# Reading a nanobody interface on a Knr4/Smi1-like protein

An arginine, next to a histidine in a surface loop, marked this site on a bacterial Knr4/Smi1-like domain-containing protein. A leucine-rich loop formed another part of the site, and the binder was a nanobody.

Target sequence: MASIVYTIQNLPNLLPLKAASNTEITDAELQLRIRFSDEYKAYLSTFGAIIADGIELTGVAKSEHRNVVPVTKQEWDLNNNVPHTMYVVESTGIDGVIIWQDTSGLIYQTSPGTQPKQIAKSLNDYIIGRTK

Starting nanobody: QVQLQESGGGLVQAGGSLRLSCAASGSLFDDYTAGWYRQAPGKQREFVAISVEGLTSYAGSVKGRFTISRDNAKNTVYLQMNSLEPEDTAVYYCNVKSGFRNYWGQGTQVTVSA

Structure prediction before any mutation:
């Protein structure tokens, strides 16, 4: 079991959506012209996307605000400082703060118009720190 | 611009039932997320129920007693509250996410007397 899967399974009031197929994951990567980290792919293939107390992550989902593709494209348009090698894993809803991941699994934060700042080494570490 | 209006709160005896409604004015995307939260005096707002893409989830304290539902033709979200207990006394808030917007109602008071 990947560490991210175990961590998420233990979140309070977890509502996972439909697990993403390999085809859906590959299609999302193609639409963004990036590669997801292995960690994010494990998350997508297990949960699709999630809602839990205090945290909602992007993923493969019907609604645009939860779907990693349109959310990432929107946030790229809103902040020219973000390289198009990063994808959105959480739109926090707090002061315009956006959480990003790159292919290597590093986690970054932006505020409106700012440069990405690394804040965690993995999504797993980010979630653990966020939910204390 | 969407505005949410809760209704259906009131005073009820323990063991009774209430149905809360949350009517949305304006346009919602078909796949909007809907939820109910509550806040008792002196406590933080707490999760009650959520409806996402045809799935539902409930706080443990209300599971089996409360049911969230929605009528998309009326842009209305409901919370059916059965077997009410005094501990359910709170202001109940409707929450809707549609597109990239997050909306909250002003709340409706539910009071459950022993």
């Amino acid at each position: 079991m990947a560490s991210i899967v175990y961590t998420i399974q233990n979140l309070p009031n977890l509502l996972p959506l439909k697990a993403a197929s390999n085809t859906e994951i590959t299609d999302a990567e193609l639409q963004l012209r990036i590669r997801f980290s292995d960690e994010y792919k494990a998350y997508l293939s297990t949960f699709g996307a999630i809602i839990a107390d205090g945290i909602e992550l992007t993923g493969v989902a019907k609604s645009e605000h939860r779907n990693v593709v349109p959310v990432t494209k929107q946030e790229w348009d809103l902040n020219n400082n973000v390289p198009h090698t990063m994808y959105v894993v959480e739109s926090t809803g707090i002061d315009g703060v956006i959480i990003w991941q790159d292919t290597s699994g590093l986690i970054y934060q932006t505020s409106p118009g700012t440069q990405p700042k690394q804040i965690a080494k993995s999504l797993n570490d980010y979630i653990i720190g966020r939910t204390k | 611009q969407v505005q949410l209006q809760e209704s259906g709160g009131g005073l009820v005896q323990a063991g009774g039932s209430l149905r809360l409604s949350c009517a949305a004015s304006g346009s919602l995307f078909d796949d909007y997320t809907a939820g109910w939260y509550r806040q008792a005096p002196g406590k933080q707002r707490e999760f009650v129920a959520i409806s996402v893409e045809g799935l539902t989830s409930y706080a443990g304290s209300v599971k089996g007693r409360f049911t969230i539902s929605r009528d998309n033709a009326k842009n209305t979200v409901y919370l059916q509250m059965n077997s009410l207990e005094p501990e359910d006394t709170a202001v109940y808030y409707c929450n809707v996410k549609s597109g990239f917007r997050n909306y909250w109602g002003q709340g409706t008071q539910v009071t459950v007397s022993a």

All structures and binding changes were computed, and none was confirmed by measurement. Numbering runs sequentially along each chain, without an antibody scheme. Every replacement was made in the nanobody, and each mutant was compared with the parent sequence, the best design up to that point.

## CDR1 and CDR3 along the target's polar loop

The first mutant had serine in place of Asp31 and histidine in place of Tyr58. Seemingly, its predicted affinity was higher than that of the parent sequence, and both replacements were kept. In CDR1, Asp31 had hydrogen-bonded to the backbone of target Ser63, whereas serine rested against target Lys62 and Ser63. In CDR2, position 58 lost a faint contact with target Asn13, and Glu53 gained one with target Ala61. Neither replacement could be credited alone.

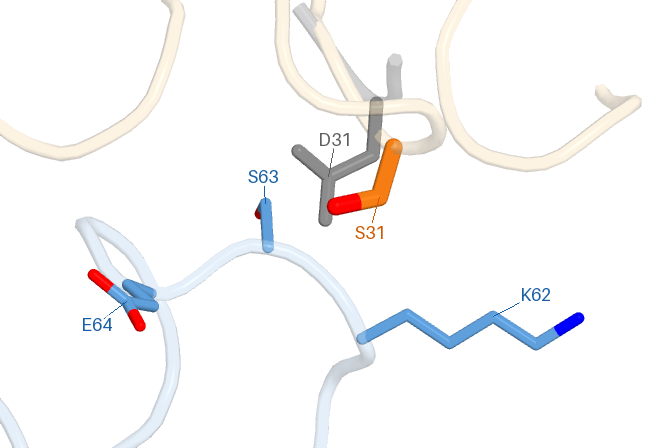
Serine (orange) in place of Asp31 (gray), with target Lys62, Ser63 and Glu64 (blue). Throughout, dashed lines are the polar contacts of just the one model drawn; the text follows the consensus of the predictions, so the two can differ.

Next came tryptophan in place of Phe29 and tyrosine in place of Phe100. All told, this mutant was predicted to bind far more weakly, and it could not be placed reliably. Phe29 had only grazed target Glu64, but Phe100 in CDR3 had lain against target Glu64, His65, Pro70, Val71 and Gln74. Burying a hydroxyl there may have been costly.

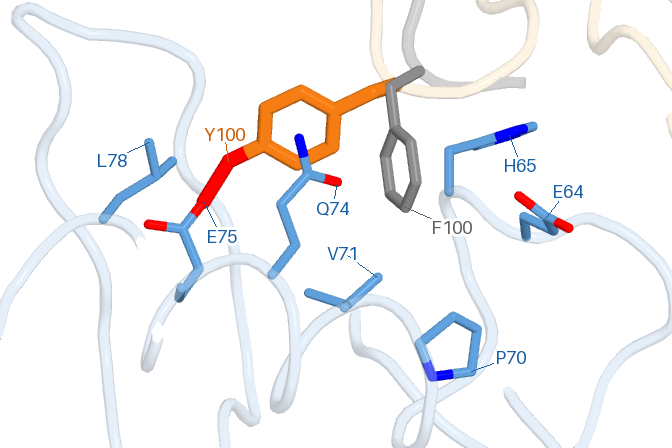
Tyrosine in place of Phe100, with target His65, Val71 and Gln74.

## CDR2 and the target's leucine-rich loop

With valine in place of Ile50 and serine in place of Leu55, modelled binding was weaker than that of the parent sequence. No dependable pose emerged. Ile50 had touched target Ile51, and Leu55 had covered target Leu15 and Leu17, so the shorter side chains probably left hydrophobic surface exposed.

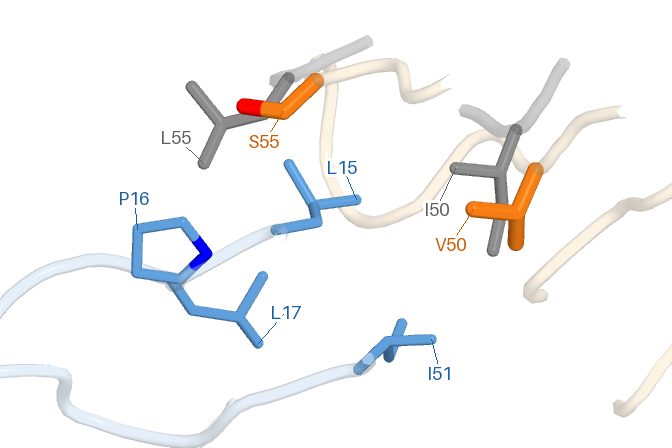
Serine in place of Leu55 and valine in place of Ile50, with target Leu15, Leu17 and Ile51.

Aspartate in place of Thr33, alanine in place of Val52 and arginine in place of Leu55 were evaluated together. This mutant was predicted to bind more strongly and became the parent sequence. Thr33 had hydrogen-bonded to target Arg66. Aspartate made that a salt bridge and hydrogen-bonded to target His65, despite the like charge of target Glu56 nearby.

Ala52 kept little of valine's hydrophobic contact, but binder Glu53 now reached target Leu17 and Arg66. Arg55 lay along target Leu17 and hydrogen-bonded to the backbone there and at target Pro16, using both its hydrocarbon stem and its polar tip. Any of these changes may have contributed.

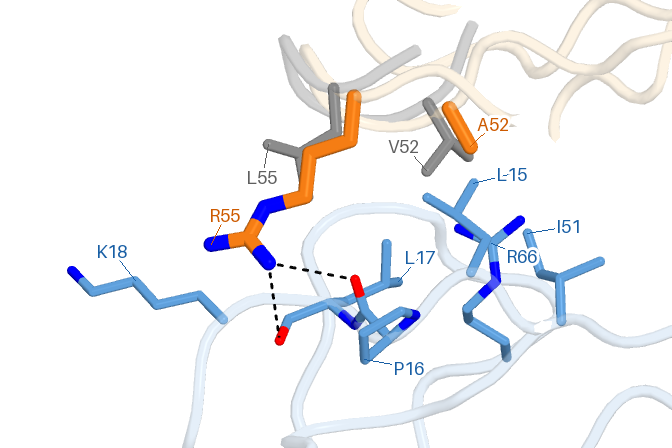
Arginine in place of Leu55 and alanine in place of Val52, with target Leu15, Pro16, Leu17 and Arg66.

## CDR3 beside the target's helix

Another mutant carried aspartate in place of Ser98 and tryptophan in place of Phe100. Its computed affinity appeared higher, and both were carried forward. Position 98 had no lasting contact before or after. Trp100 kept target His65, Val71 and Gln74 but left Glu64 and Pro70. Meanwhile, binder Ile50 reached target Leu15, and binder Ser57 hydrogen-bonded to the backbone of target Leu14, suggesting a subtle reseating.

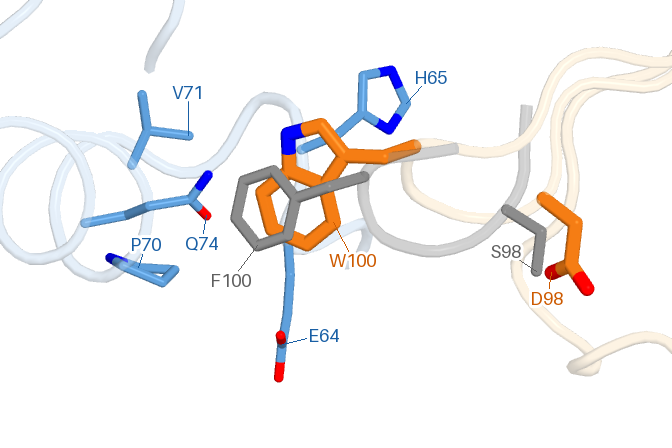
Tryptophan in place of Phe100 and aspartate in place of Ser98, with target His65, Val71 and Gln74.

## The rim and center of the interface

Leucine in place of Ser31 was paired with tyrosine in place of His58. All told, predicted binding was about the same, and the parent sequence stayed. Leucine leaned on target Lys62 and tyrosine brushed target Asn13, with no evident net benefit.

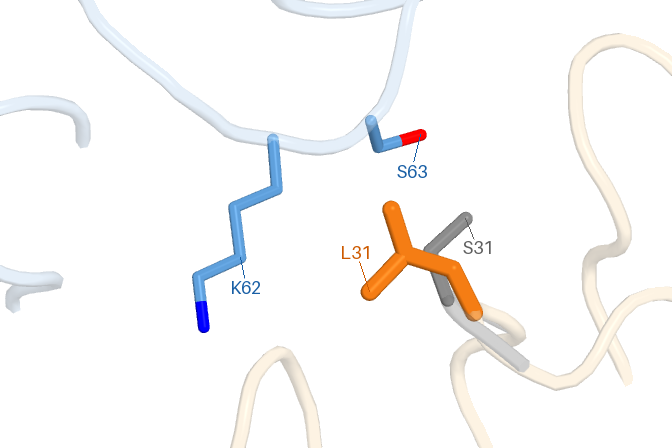
Leucine in place of Ser31, with target Lys62 and Ser63.

The mutant assessed next had proline in place of Asp30 and leucine in place of Ser31, and its predicted binding was weaker. Position 30 remained out of steady contact, and position 31 still only skimmed target Ser63. Binder Arg55 lost its hydrogen bond to target Leu17, perhaps because a stiffened CDR1 shifted the fit.

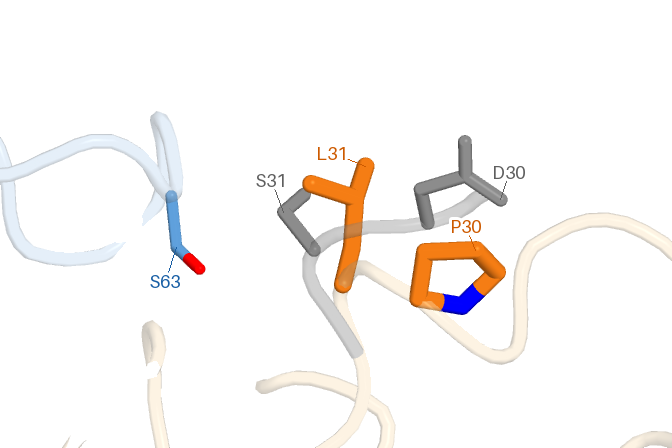
Leucine in place of Ser31 and proline in place of Asp30, with target Ser63.

Threonine in place of Asp33, aspartate in place of Arg55 and phenylalanine in place of Trp100 were then evaluated. This binder was expected to bind far more weakly and had no trustworthy pose. Threonine could not keep the salt bridge to target Arg66, and phenylalanine offered target Val71 a smaller ring, though both had served in earlier designs. Aspartate lacked arginine's reach and hydrogen-bond donors, making it a plausible mismatch for target Leu17.

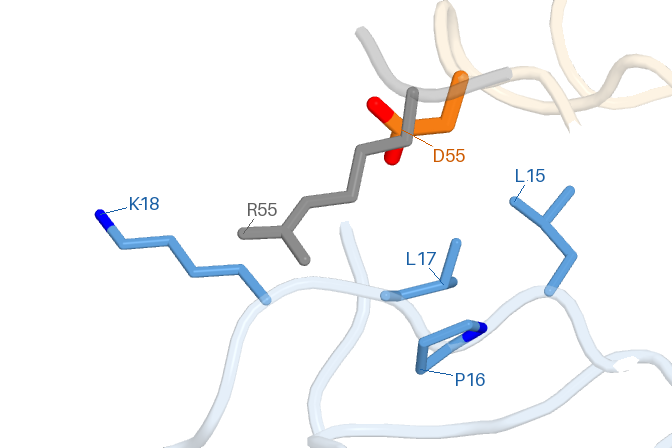
Aspartate in place of Arg55, with target Leu15, Pro16, Leu17 and Lys18.

Proline in place of Asp30 was combined with tyrosine in place of His58. Seemingly, computed affinity was lower than that of the parent sequence. Neither position touched the target steadily, so contacts did not explain the result. Both Pro30 mutants had fallen behind, hinting at a backbone cost.

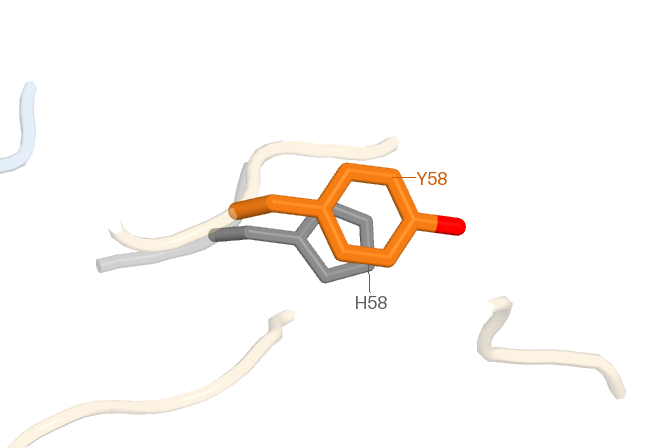
Tyrosine in place of His58, with no target residue near enough to draw.

Serine in place of Phe29 was also tried with tyrosine in place of His58. Overall, this mutant was predicted to bind about as well and was not adopted. Position 29 had no stable partner either way, and tyrosine merely grazed target Asn13.

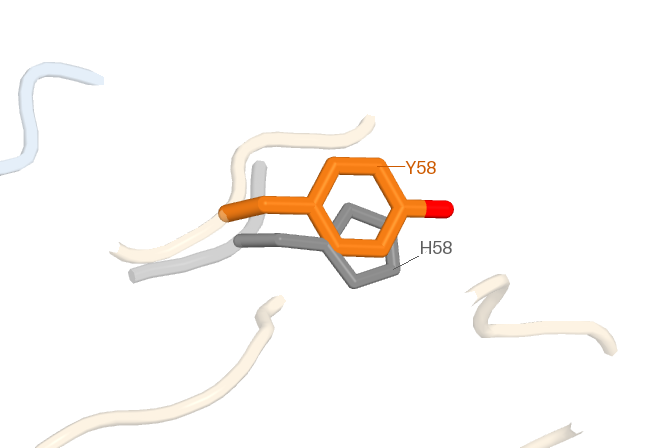
Tyrosine in place of His58, with no target residue in drawing range.

## CDR2 between the target's loops

Lysine in place of Glu53 and alanine in place of Ser57 were assessed next, and modelled binding was far weaker. No reliable complex formed in the prediction. Glu53 had paired with target Arg66 and hydrogen-bonded to the backbone of target Lys62 and Ser63, so a positive charge there was probably repelled. Alanine also lacked the hydroxyl that could bond to target Leu14.

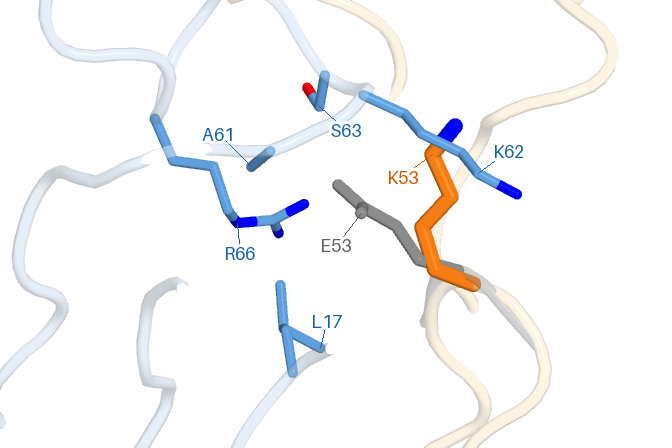
Lysine in place of Glu53, laid onto the parent's pose, with target Lys62, Ser63 and Arg66.

Evaluated with alanine in place of Ser31 and glycine in place of Ser57, the nanobody was predicted to bind more weakly. The backbone of Ala31 gained a hydrogen bond to target Ser63. However, glycine gave up the bond to target Leu14 and most contact with target Leu15, which binder Ile50 also left. That looser fit likely outweighed the gain.

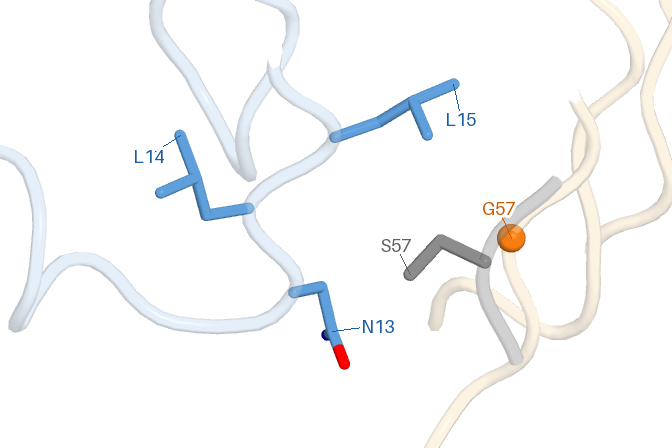
Glycine in place of Ser57, with target Asn13, Leu14 and Leu15.

Lysine in place of Glu53 returned alongside alanine in place of Arg55. Predicted affinity appeared far lower, and the binding mode was uncertain. This mutant reversed the charge facing target Arg66 and removed the long side chain covering target Leu17 and Lys18, presumably disturbing contact with both loops.

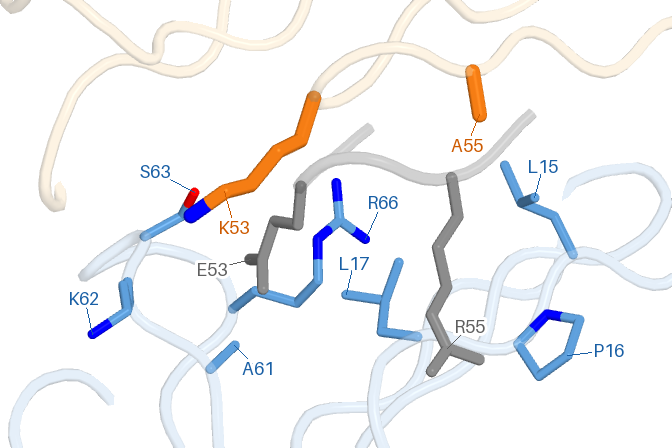
Lysine in place of Glu53 and alanine in place of Arg55, with target Leu17, Lys62 and Arg66.

A further mutant had proline in place of Ile50, valine in place of Glu53 and valine in place of Ala59. All told, it was predicted to bind far more weakly, with no credible placement. Val53 could not form a salt bridge to target Arg66, and proline may have distorted the segment facing target Leu15 and Ile51. Ala59 had scarcely reached target Asn13.

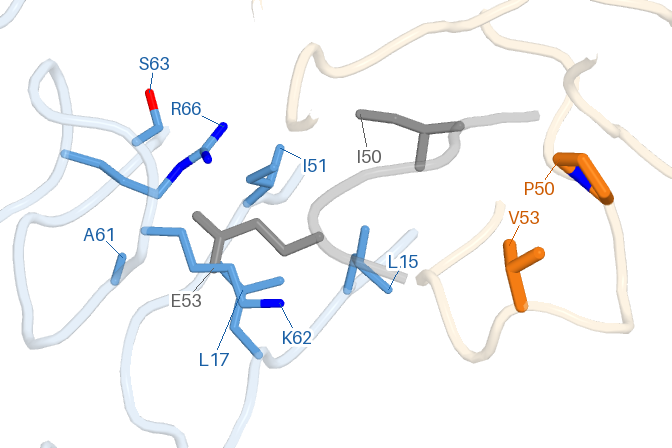
Valine in place of Glu53 and proline in place of Ile50, laid onto the parent's pose, with target Leu15, Ile51 and Arg66.

For valine in place of Glu53 with glutamate in place of Gly99, computed binding was far weaker than that of the parent sequence. The pose was again unresolved. Gly99 in CDR3 had hydrogen-bonded through its backbone to target His65, where a side chain might crowd. Loss of Glu53 was the recurring suspect, although it was never tested alone.

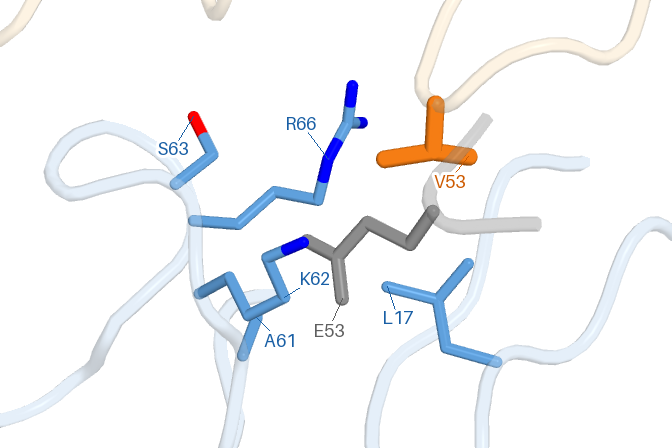
Valine in place of Glu53, with target Lys62, Ser63 and Arg66.

## Around the target's Lys62 and Glu56

Serine in place of Phe29 and leucine in place of Ser31 were evaluated together. This mutant was predicted to bind more strongly and became the parent sequence. Ser29 made no steady contact, while Leu31 settled against target Lys62, plausibly along its hydrocarbon stem. Binder Arg55 gained target Leu15, and binder Gly99 lost its bond to target His65. Each replacement had made little difference when paired with Tyr58, so either the combination mattered or tyrosine had masked a benefit.

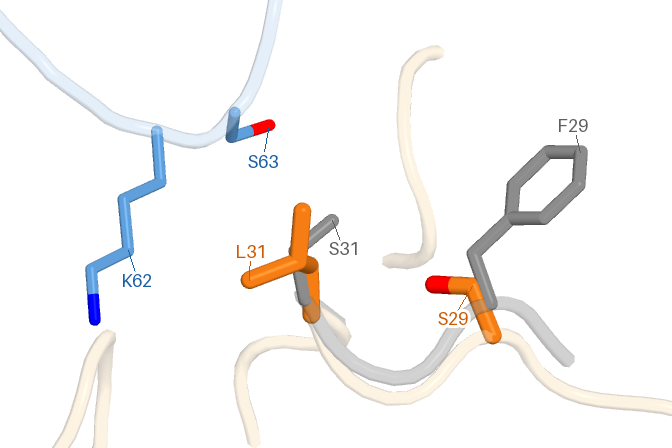
Leucine in place of Ser31 and serine in place of Phe29, with target Lys62 and Ser63.

Lysine in place of Arg55 came with tyrosine in place of Lys97. Seemingly, predicted affinity was far lower. Lys55 still covered target Leu15 and Leu17 but lost the backbone hydrogen bond and contact with target Lys18. Tyr97 kept target His65 but forfeited the salt bridge to target Glu56. Binder Trp100 also left target His65, and an added bond from binder Glu53 to target Ser63 apparently did not compensate.

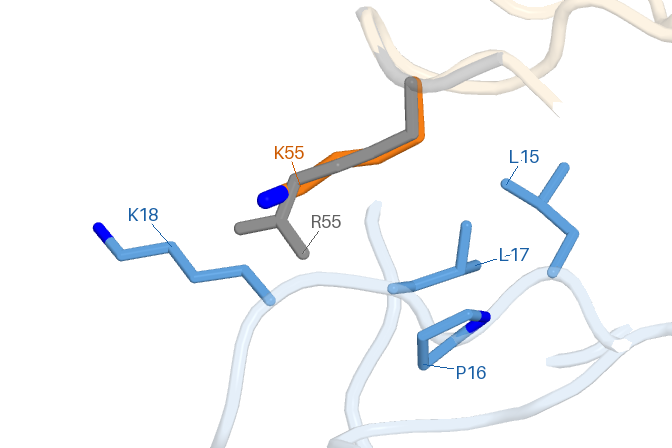
Lysine in place of Arg55, with target Leu15, Pro16, Leu17 and Lys18.

## The whole interface

The best design carried Ser29, Leu31, Asp33, Ala52, Arg55, His58, Asp98 and Trp100. It was predicted to bind far more strongly than the starting nanobody, through a confidently modelled interface.

Final nanobody: QVQLQESGGGLVQAGGSLRLSCAASGSLSDLYDAGWYRQAPGKQREFVAISAEGRTSHAGSVKGRFTISRDNAKNTVYLQMNSLEPEDTAVYYCNVKDGWRNYWGQGTQVTVSA

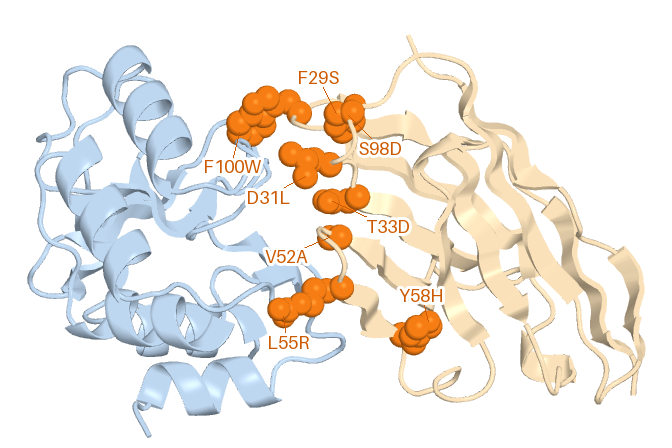
The final complex, with the target pale blue, the nanobody pale orange and the changed side chains as orange spheres.

The predictions favored acidic side chains at binder positions 33 and 53 around target Arg66, and lysine at 97 opposite target Glu56. Along the target's leucine-rich loop, they favored binder Ile50, Arg55 and Ser57, which together covered hydrophobic surface and hydrogen-bonded to the backbone. Binder Trp100 beside target His65 and binder Leu31 against target Lys62 completed the preferred fit.

They disfavored mutants with lysine or valine at 53, serine, alanine, aspartate or lysine at 55, a trimmed side chain at 50 or 57, proline at 30, or tyrosine at 97 or 100. Because replacements always came in groups, each single-position preference remained an inference.